# Fitting a nanobody to a glutaredoxin surface

How can one binder suit both greasy and charged groups on a largely helical surface? This site on putative glutaredoxin.1 from Actinomycetes mixes proline, isoleucine and aromatic rings, which favor burial, with lysine and arginine, which need water or a polar partner. All structures and outcomes here are computed, so experiments could tell a different story.

Target sequence: MTKPLPASDEVVLYWRPGCPFCIKLRTQLRFSRLRYTEVNIWKSPDAAAYVRSVADGNETVPTVNVAGHPLVNPSRQELLAAVREHAPQALR

Starting nanobody (VHH): EVQLVESGGGLVQPGRSLTLSCAASGFTSRIFFAGWYRQAPGKQRELVAAIVDDERNYADSVKGRFTISRDNAKNSIYLQMNSLRPEDTALYYCAAHGGRAYGPYWGQGTQVTVSS

In silico complex, binder last:
């Protein structure tokens, strides 16, 4: 199983259409000052494979990579804490 | 068929209030997400208020002035806009969906103009 290695200062949110937890987290983040990239795993086989590699073989979303540190289905609070620790430059 | 119809826009003086309404029809499940977006001429559309899973969120530019609410019995979503400013002038869109793969659904917009 091949794991993609995201940039050390990058925040990437993996999501799929129709996922309620994805809708909730994405909505919360749009009102935050976090800069991040969204990737639809239904449109990227490599992204889906990455999620499986960090979520015990499942395509569990939302999954967020914070400068190489994966978070599976994090709360807004958990995500922002990880960003403050590992990628503080993504906060404005 | 799902339809969203906004109403309540108009021309108002600065400092006044307006209530926008969004009548939702055709949903067969609970509305999980409801939001109000706005787009001023020459600007990108922005999400100004949302309810997702009963949590309400607001853009900094409208906090304390705008309130989003929902009446589930009427399948209606409201935006109470108080202390209106000229910079609130925009076309306001309602969006909603029930958390299924289809959506979000959009209305056609209602114009709010804040001017002396």
């Amino acid at each position: 199983m091949t794991k993609p290695l995201p940039a050390s200062d990058e925040v990437v949110l993996y999501w799929r259409p129709g996922c309620p937890f994805c809708i909730k987290l994405r909505t919360q983040l749009r009102f935050s000052r976090l800069r991040y990239t969204e990737v639809n795993i239904w449109k990227s086989p490599d992204a889906a494979a990455y999620v499986r590699s960090v979520a015990d073989g499942n395509e569990t979303v939302p999954t967020v990579n914070v400068a190489g540190h994966p978070l599976v289905n994090p709360s807004r609070q958990e995500l922002l804490a990880a960003v403050r620790e590992h990628a503080p430059q993504a906060l404005r | 068929e799902v339809q969203l119809v906004e109403s309540g826009g108009g021309l108002v003086q600065p400092g006044r209030s307006l209530t926008l309404s969004c009548a939702a029809s055709g949903f067969t499940s609970r509305i999980f997400f409801a939001g109000w977006y706005r787009q001023a001429p020459g600007k990108q559309r922005e999400l100004v208020a949302a309810i997702v899973d009963d949590e309400r969120n607001y853009a900094d530019s409208v906090k304390g002035r705008f309130t989003i609410s929902r009446d589930n019995a009427k399948n209606s979503i409201y935006l109470q806009m108080n202390s209106l400013r000229p910079e609130d002038t925009a076309l306001y869109y309602c969006a909603a969906h029930g958390g299924r793969a289809y959506g979000p659904y959009w209305g056609q917009g209602t114009q709010v103009t804040v001017s002396s």

Numbering runs sequentially along each chain and follows no antibody scheme. Each round alters the current lead, initially the starting nanobody, and is compared with it.

## Round 1: F32Y, G98P, Y102L

The binder's Phe32, in CDR1, rests against target Pro20, Ile23 and Lys24, while Gly98 and Tyr102 in CDR3 make no lasting contact. What do F32Y, G98P and Y102L do?

Prediction: Computed binding is about unchanged, and the substitutions are not kept. Tyr32 retains target Pro20 and Ile23 but loses Lys24, and neither CDR3 position gains a steady partner.

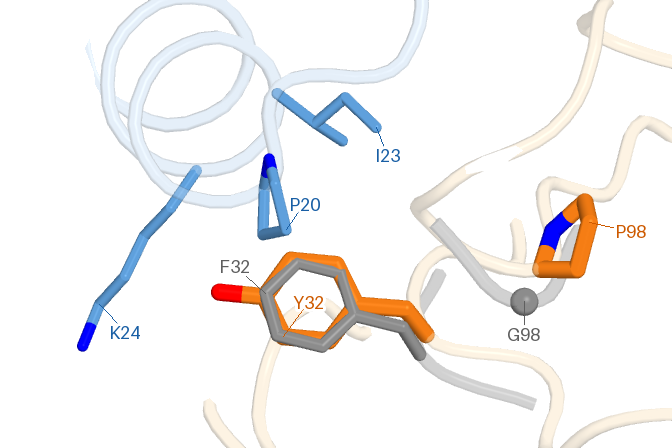
F32Y and G98P near target Pro20, Ile23 and Lys24, with old side chains gray, new ones orange and target residues blue. Only one of the repeated predictions is pictured each time, with dashes for its possible hydrogen bonds; a bond that most other predictions lack is treated as absent in the text.

## Round 2: A50I, V52M, N57S

In the binder's CDR2, Ala50 and Asn57 touch target Phe31, and Val52 meets target Ile23, Lys24 and Thr27. How does the design fare with A50I, V52M and N57S?

Prediction: It scores far below the current lead and cannot be placed reliably on the target. Isoleucine and methionine may be too bulky this close to the helix.

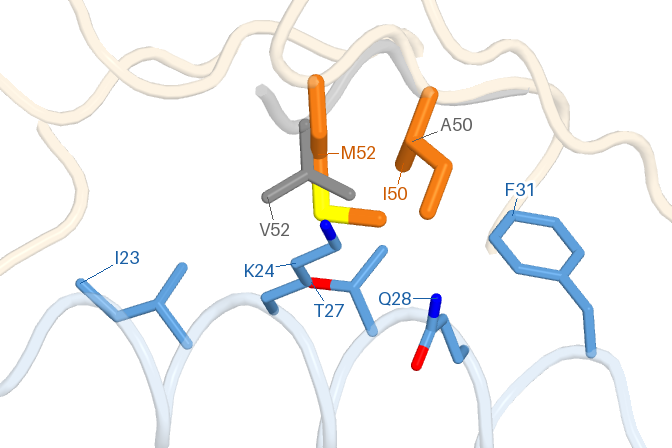
V52M and A50I, overlaid on the earlier pose, with target Ile23, Lys24, Thr27 and Phe31.

## Round 3: F33Y, V52Y, R100M

Binder Phe33 and Val52 both lie against target Ile23 and Thr27, while binder Arg100 grazes target Gly18. What follows from F33Y, V52Y and R100M?

Prediction: Computed binding goes down sharply, leaving no dependable pose. The tyrosines may crowd this patch or bury hydroxyls without hydrogen-bond partners.

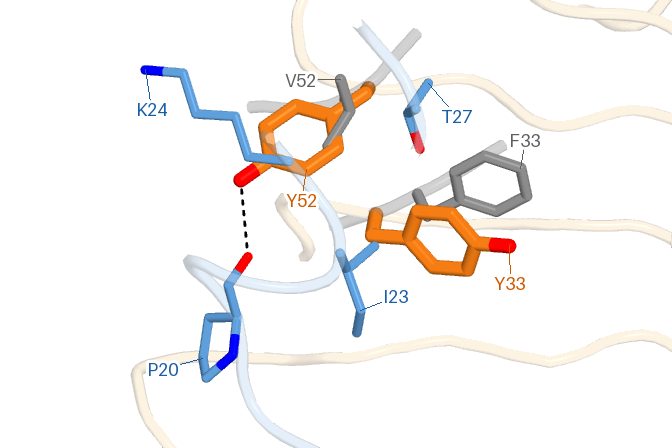
V52Y and F33Y with target Pro20, Ile23, Lys24 and Thr27.

## Round 4: D53Y, N57T, G99R

Binder Asp53 forms a salt bridge with target Lys24, Asn57 touches target Phe31, and Gly99 skims target Gly18, Pro20 and Ile23. What happens with D53Y, N57T and G99R?

Prediction: The set is predicted to be very damaging, and the binding mode becomes uncertain. Tyrosine cannot replace the lost negative charge, a plausible cause alongside the arginine added near nonpolar residues.

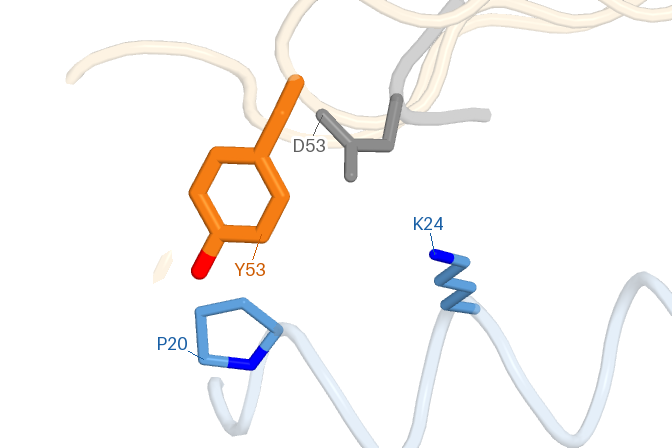
D53Y with target Pro20 and Lys24.

## Round 5: E55Q, Y58W, A101T

The binder's Glu55 hydrogen-bonds to target Gln28 and forms a salt bridge with target Arg76. Tyr58 and Ala101 only brush target Phe31 and Gly18, respectively. How do E55Q, Y58W and A101T perform?

Prediction: The modelled interface deteriorates greatly, with no trustworthy placement. Glutamine keeps glutamate's shape but not its charge, so the missing salt bridge may be responsible.

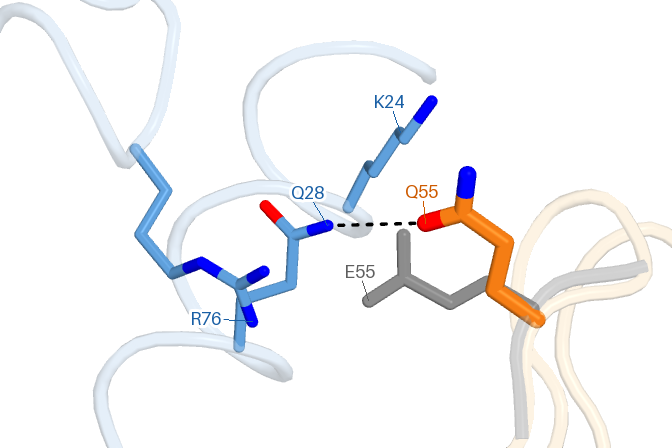
E55Q with target Lys24, Gln28 and Arg76.

## Round 6: V52Q, E55D, G99Y

Binder Val52 sits against the target helix, Glu55 reaches target Gln28 and Arg76, and Gly99 lies at the fringe near target Pro20. What comes of V52Q, E55D and G99Y?

Prediction: This variant is predicted to bind much more weakly, and its contacts are unresolved. Aspartate keeps the charge but may fall short of its partners, while glutamine brings a polar group to a largely nonpolar contact.

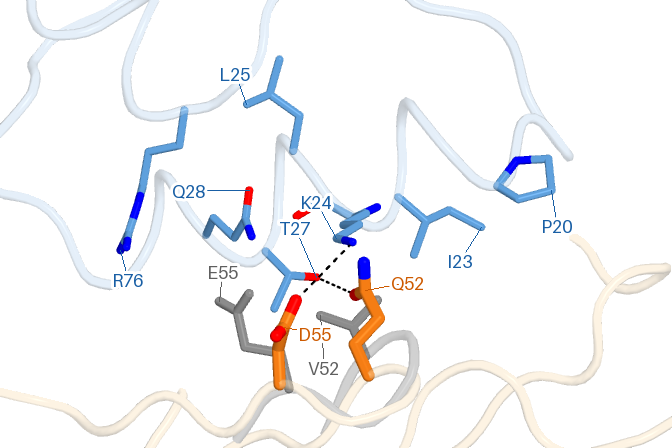
V52Q and E55D with target Ile23, Lys24, Thr27, Gln28 and Arg76.

## Round 7: F32R, N57Y, A59G

Binder Phe32 covers target Pro20, Ile23 and Lys24. Asn57 and, faintly, Ala59 meet target Phe31. What is the effect of F32R, N57Y and A59G?

Prediction: Computed binding goes far down, and no convincing pose emerges. Replacing a nonpolar ring with a positive charge beside target Lys24 probably contributes.

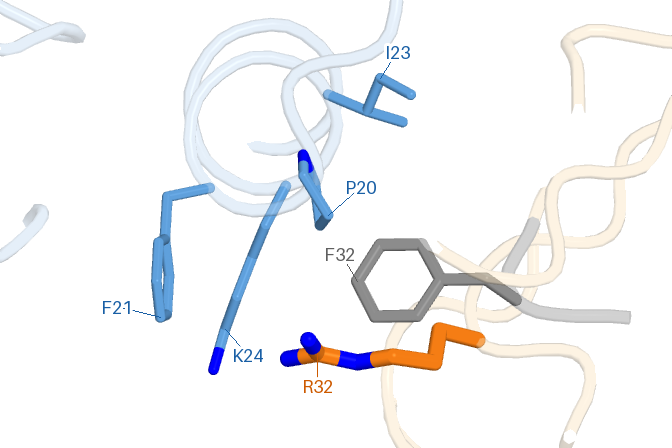
F32R with target Pro20, Phe21, Ile23 and Lys24.

## Round 8: N57S, Y58W, G99M

Target Phe31 contacts binder Asn57 and, marginally, Tyr58, while binder Gly99 just reaches target Gly18, Pro20 and Ile23. Where do N57S, Y58W and G99M leave the design?

Prediction: It scores below the current lead, which is still the starting nanobody. Serine may cover target Phe31 less well, but without a reliable pose the cause is unclear.

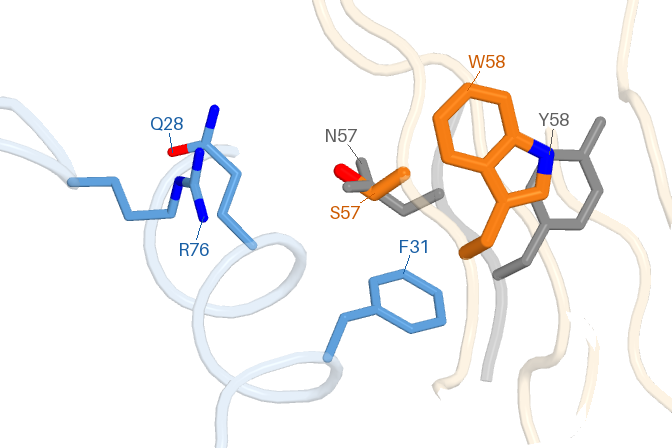
N57S and Y58W with target Gln28, Phe31 and Arg76.

## Round 9: F33Q, V52A, E55T

Binder Phe33 and Val52 share target Ile23 and Thr27, and Glu55 pairs with target Gln28 and Arg76. What do F33Q, V52A and E55T bring?

Prediction: Together they are predicted to be severely damaging, and the pose is uncertain. Removing nonpolar surface and a charge pair at once likely weakens both kinds of contact.

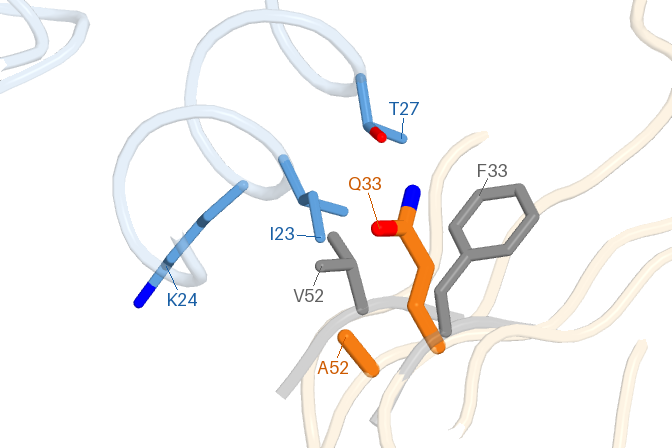
F33Q and V52A, overlaid on the earlier pose, with target Ile23, Lys24 and Thr27.

## Round 10: G99L, R100F, Y102L

In the binder's CDR3, Gly99 and Arg100 make only glancing contact around target Gly18, and Tyr102 has no steady partner. How does the loop respond to G99L, R100F and Y102L?

Prediction: The modelled interface improves, and this variant becomes the current lead. Leu99 and Phe100 settle against target Pro20, and Leu102 against target Pro17, although binder Phe33 loses target Ile23. Covering the nonpolar proline rings likely helps, but no single substitution can take the credit.

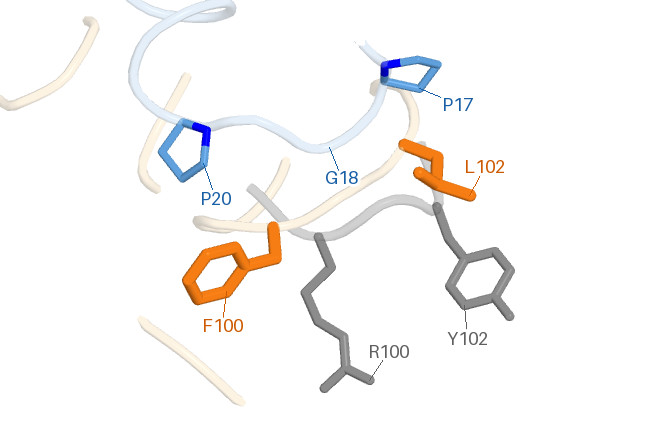
Y102L and R100F with target Pro17, Gly18 and Pro20.

## Round 11: S29F, F32Y, R56T

Binder Phe32 now touches target Pro20 and Ile23, whereas Ser29 in CDR1 and Arg56 in CDR2 lack stable contacts. What changes with S29F, F32Y and R56T?

Prediction: The design is predicted to bind more tightly, and all three substitutions carry forward. Tyr32 keeps both contacts and adds a hydrogen bond to the backbone of target Pro20, while Phe29 and Thr56 remain unengaged. That bond may explain the gain, though its absence in round 1 suggests that it depends on the surrounding residues.

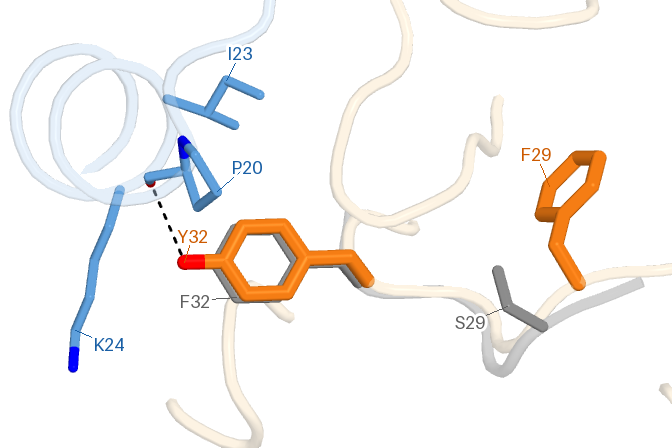
F32Y and S29F with target Pro20, Ile23 and Lys24.

## Round 12: A34G, D53E, G98P

Binder Asp53 pairs with target Lys24, while the binder's Ala34 and Gly98 have no consistent contact. What results from A34G, D53E and G98P?

Prediction: Computed binding goes up, making this the current lead. Glu53 keeps the salt bridge, and Gly34 and Pro98 still have no steady partners. Elsewhere, Phe33 regains target Ile23, and Leu102 trades target Pro17 for Trp42 and a backbone-to-backbone hydrogen bond with target Gly18. Phe100 loses target Pro20, and Asn57 loses a hydrogen bond to target Arg76. These scattered shifts suggest that the loops settle differently.

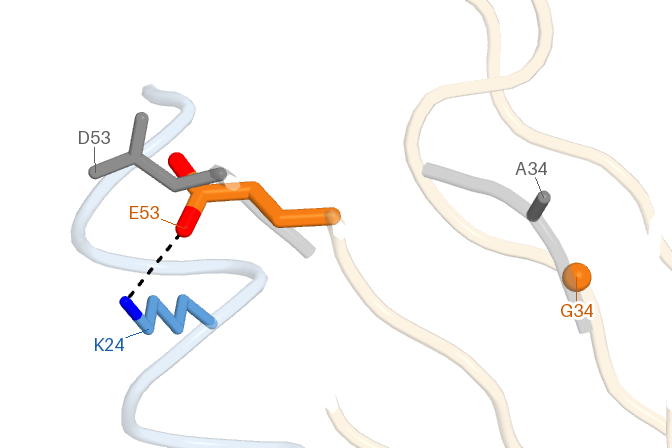
D53E and A34G with target Lys24.

## Round 13: Y32F, L99R, L102G

Binder Tyr32 hydrogen-bonds to target Pro20, Leu99 leans on the same proline, and Leu102 engages target Gly18 and Trp42. How do Y32F, L99R and L102G compare?

Prediction: The variant scores below the current lead. Phe32 and Arg99 still touch target Pro20, but the tyrosine's hydrogen bond is gone and Gly102 holds no steady contact. Either loss could account for the decline.

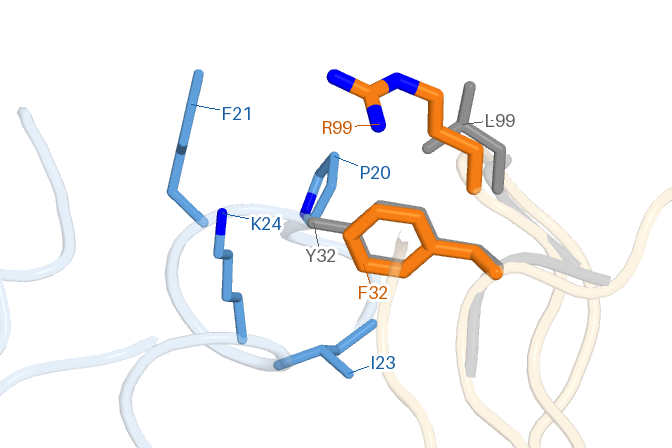
Y32F and L99R with target Pro20, Phe21, Ile23 and Lys24.

## Round 14: Y32R, F33Y, N57Q

The binder's Tyr32 and Phe33 together span target Pro20, Ile23 and Thr27, and Asn57 adjoins target Phe31. What happens with Y32R, F33Y and N57Q?

Prediction: The modelled interface deteriorates badly, and no pose is dependable. Arginine at 32 and tyrosine at 33 also accompany the losses in rounds 7 and 3, respectively, hinting that neither suits this nonpolar patch.

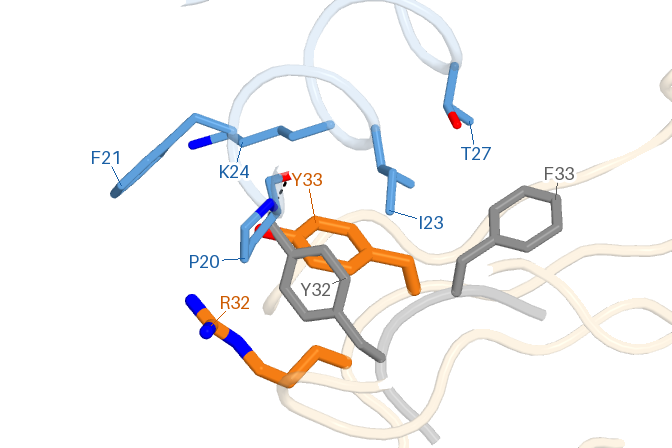
F33Y and Y32R with target Pro20, Ile23, Lys24 and Thr27.

## Round 15: Y32V, V52A, N57D

Binder Tyr32 meets target Pro20 and Ile23, Val52 meets target Lys24 and Thr27, and Asn57 meets target Phe31. What do Y32V, V52A and N57D do?

Prediction: The nanobody is predicted to bind far more weakly, with its placement in doubt. Smaller side chains may leave gaps, and aspartate may be costly to bury beside a phenyl ring.

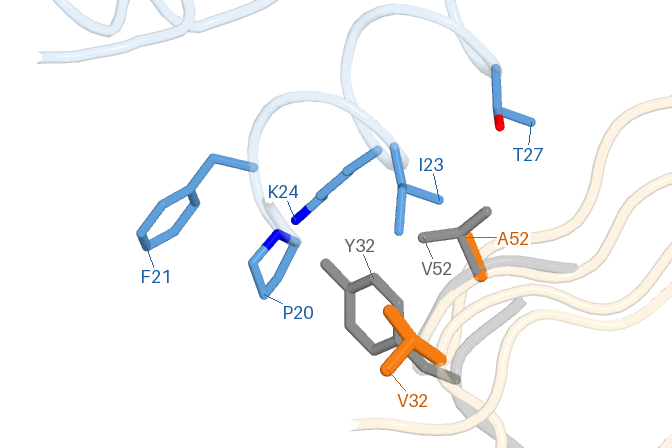
Y32V and V52A, overlaid on the earlier pose, with target Pro20, Ile23, Lys24 and Thr27.

## Round 16: Y32W, A59V, H97R

Binder Tyr32 bonds to the backbone of target Pro20, Ala59 grazes target Phe31, and His97 in CDR3 contacts target Ile23. How do Y32W, A59V and H97R fare?

Prediction: Computed binding goes down. Trp32 touches target Pro20 and Ile23, Val59 target Phe31, and Arg97 target Ile23, while Phe100 and Leu102 regain target Pro20 and Pro17. However, Phe33 loses target Ile23, and the hydrogen bonds from binder positions 32 and 102 disappear. The added packing apparently does not make up for these losses.

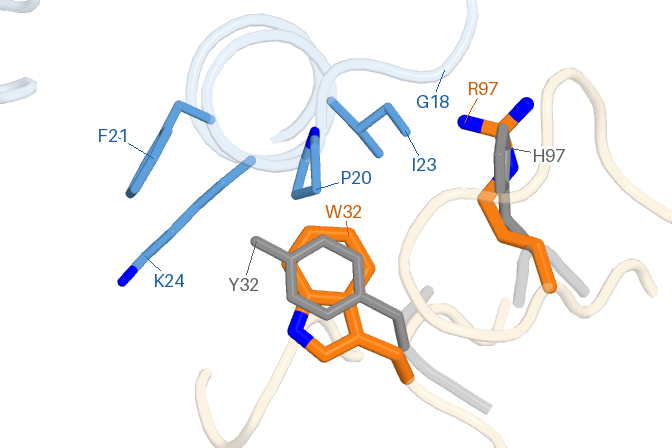
Y32W and H97R with target Gly18, Pro20, Ile23 and Lys24.

## Round 17: Y32P, A50Q, Y58N

Binder Tyr32 lies over target Pro20 and Ile23, while Ala50 and, lightly, Tyr58 touch target Phe31. What follows from Y32P, A50Q and Y58N?

Prediction: The combination is predicted to be highly damaging and yields no reliable pose. Proline removes the aromatic ring and hydroxyl and may distort CDR1, while glutamine may crowd target Phe31.

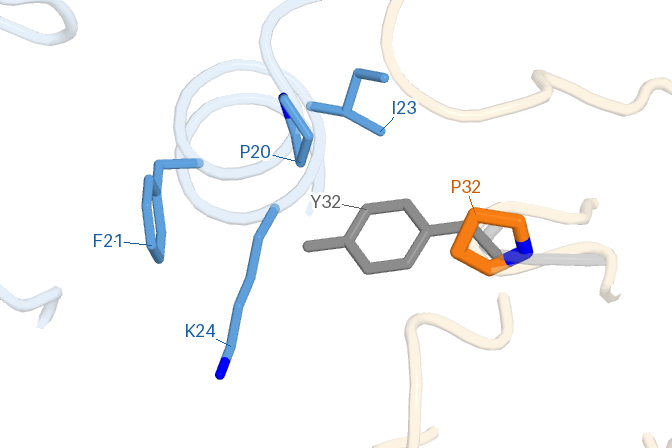
Y32P, overlaid on the earlier pose, with target Pro20, Phe21, Ile23 and Lys24.

## Which design comes out ahead?

The round 12 design is the best overall, carrying S29F, F32Y, A34G, D53E, R56T, G98P, G99L, R100F and Y102L. It is predicted to bind far more tightly than the starting nanobody, though its interface is modelled with only moderate confidence.

Final sequence: EVQLVESGGGLVQPGRSLTLSCAASGFTFRIYFGGWYRQAPGKQRELVAAIVEDETNYADSVKGRFTISRDNAKNSIYLQMNSLRPEDTALYYCAAHPLFALGPYWGQGTQVTVSS

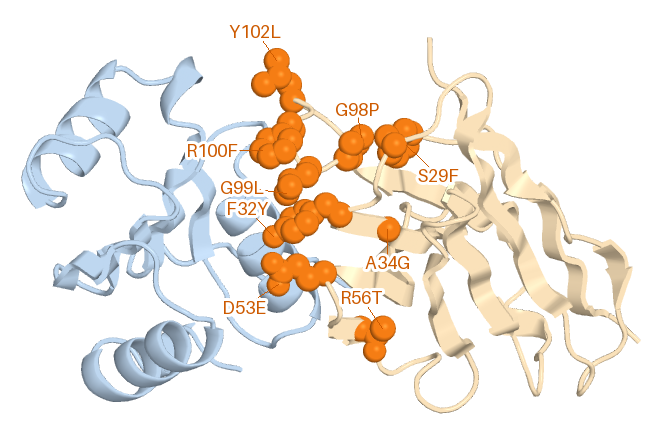
The final complex, with the target pale blue, the binder pale orange and side chains that differ from the start as orange spheres.

## What does this target want from a binder?

The predictions favor nonpolar cover for target Pro20, Ile23 and Thr27, supplied by binder Tyr32, Phe33, Val52 and Leu99 with help from His97. Tyr32 also bonds to the target backbone, and Leu102 extends the interface to target Gly18 and Trp42. Around target Phe31, the favored arrangement keeps the binder's framework Leu47, small Ala50 and neutral Asn57.

They also favor acidic partners for the target's positive charges: binder Glu53 for target Lys24, where aspartate also pairs, and binder Glu55 for target Arg76 and neighboring Gln28.

Because substitutions come in groups, warnings about single positions are inferences. Still, every variant that alters binder Phe33, Ala50, Val52, Glu55, Asn57 or Tyr58 scores lower. The predictions favor preserving those residues, and avoiding arginine or small side chains at 32, glycine at 102 and the loss of either acidic charge.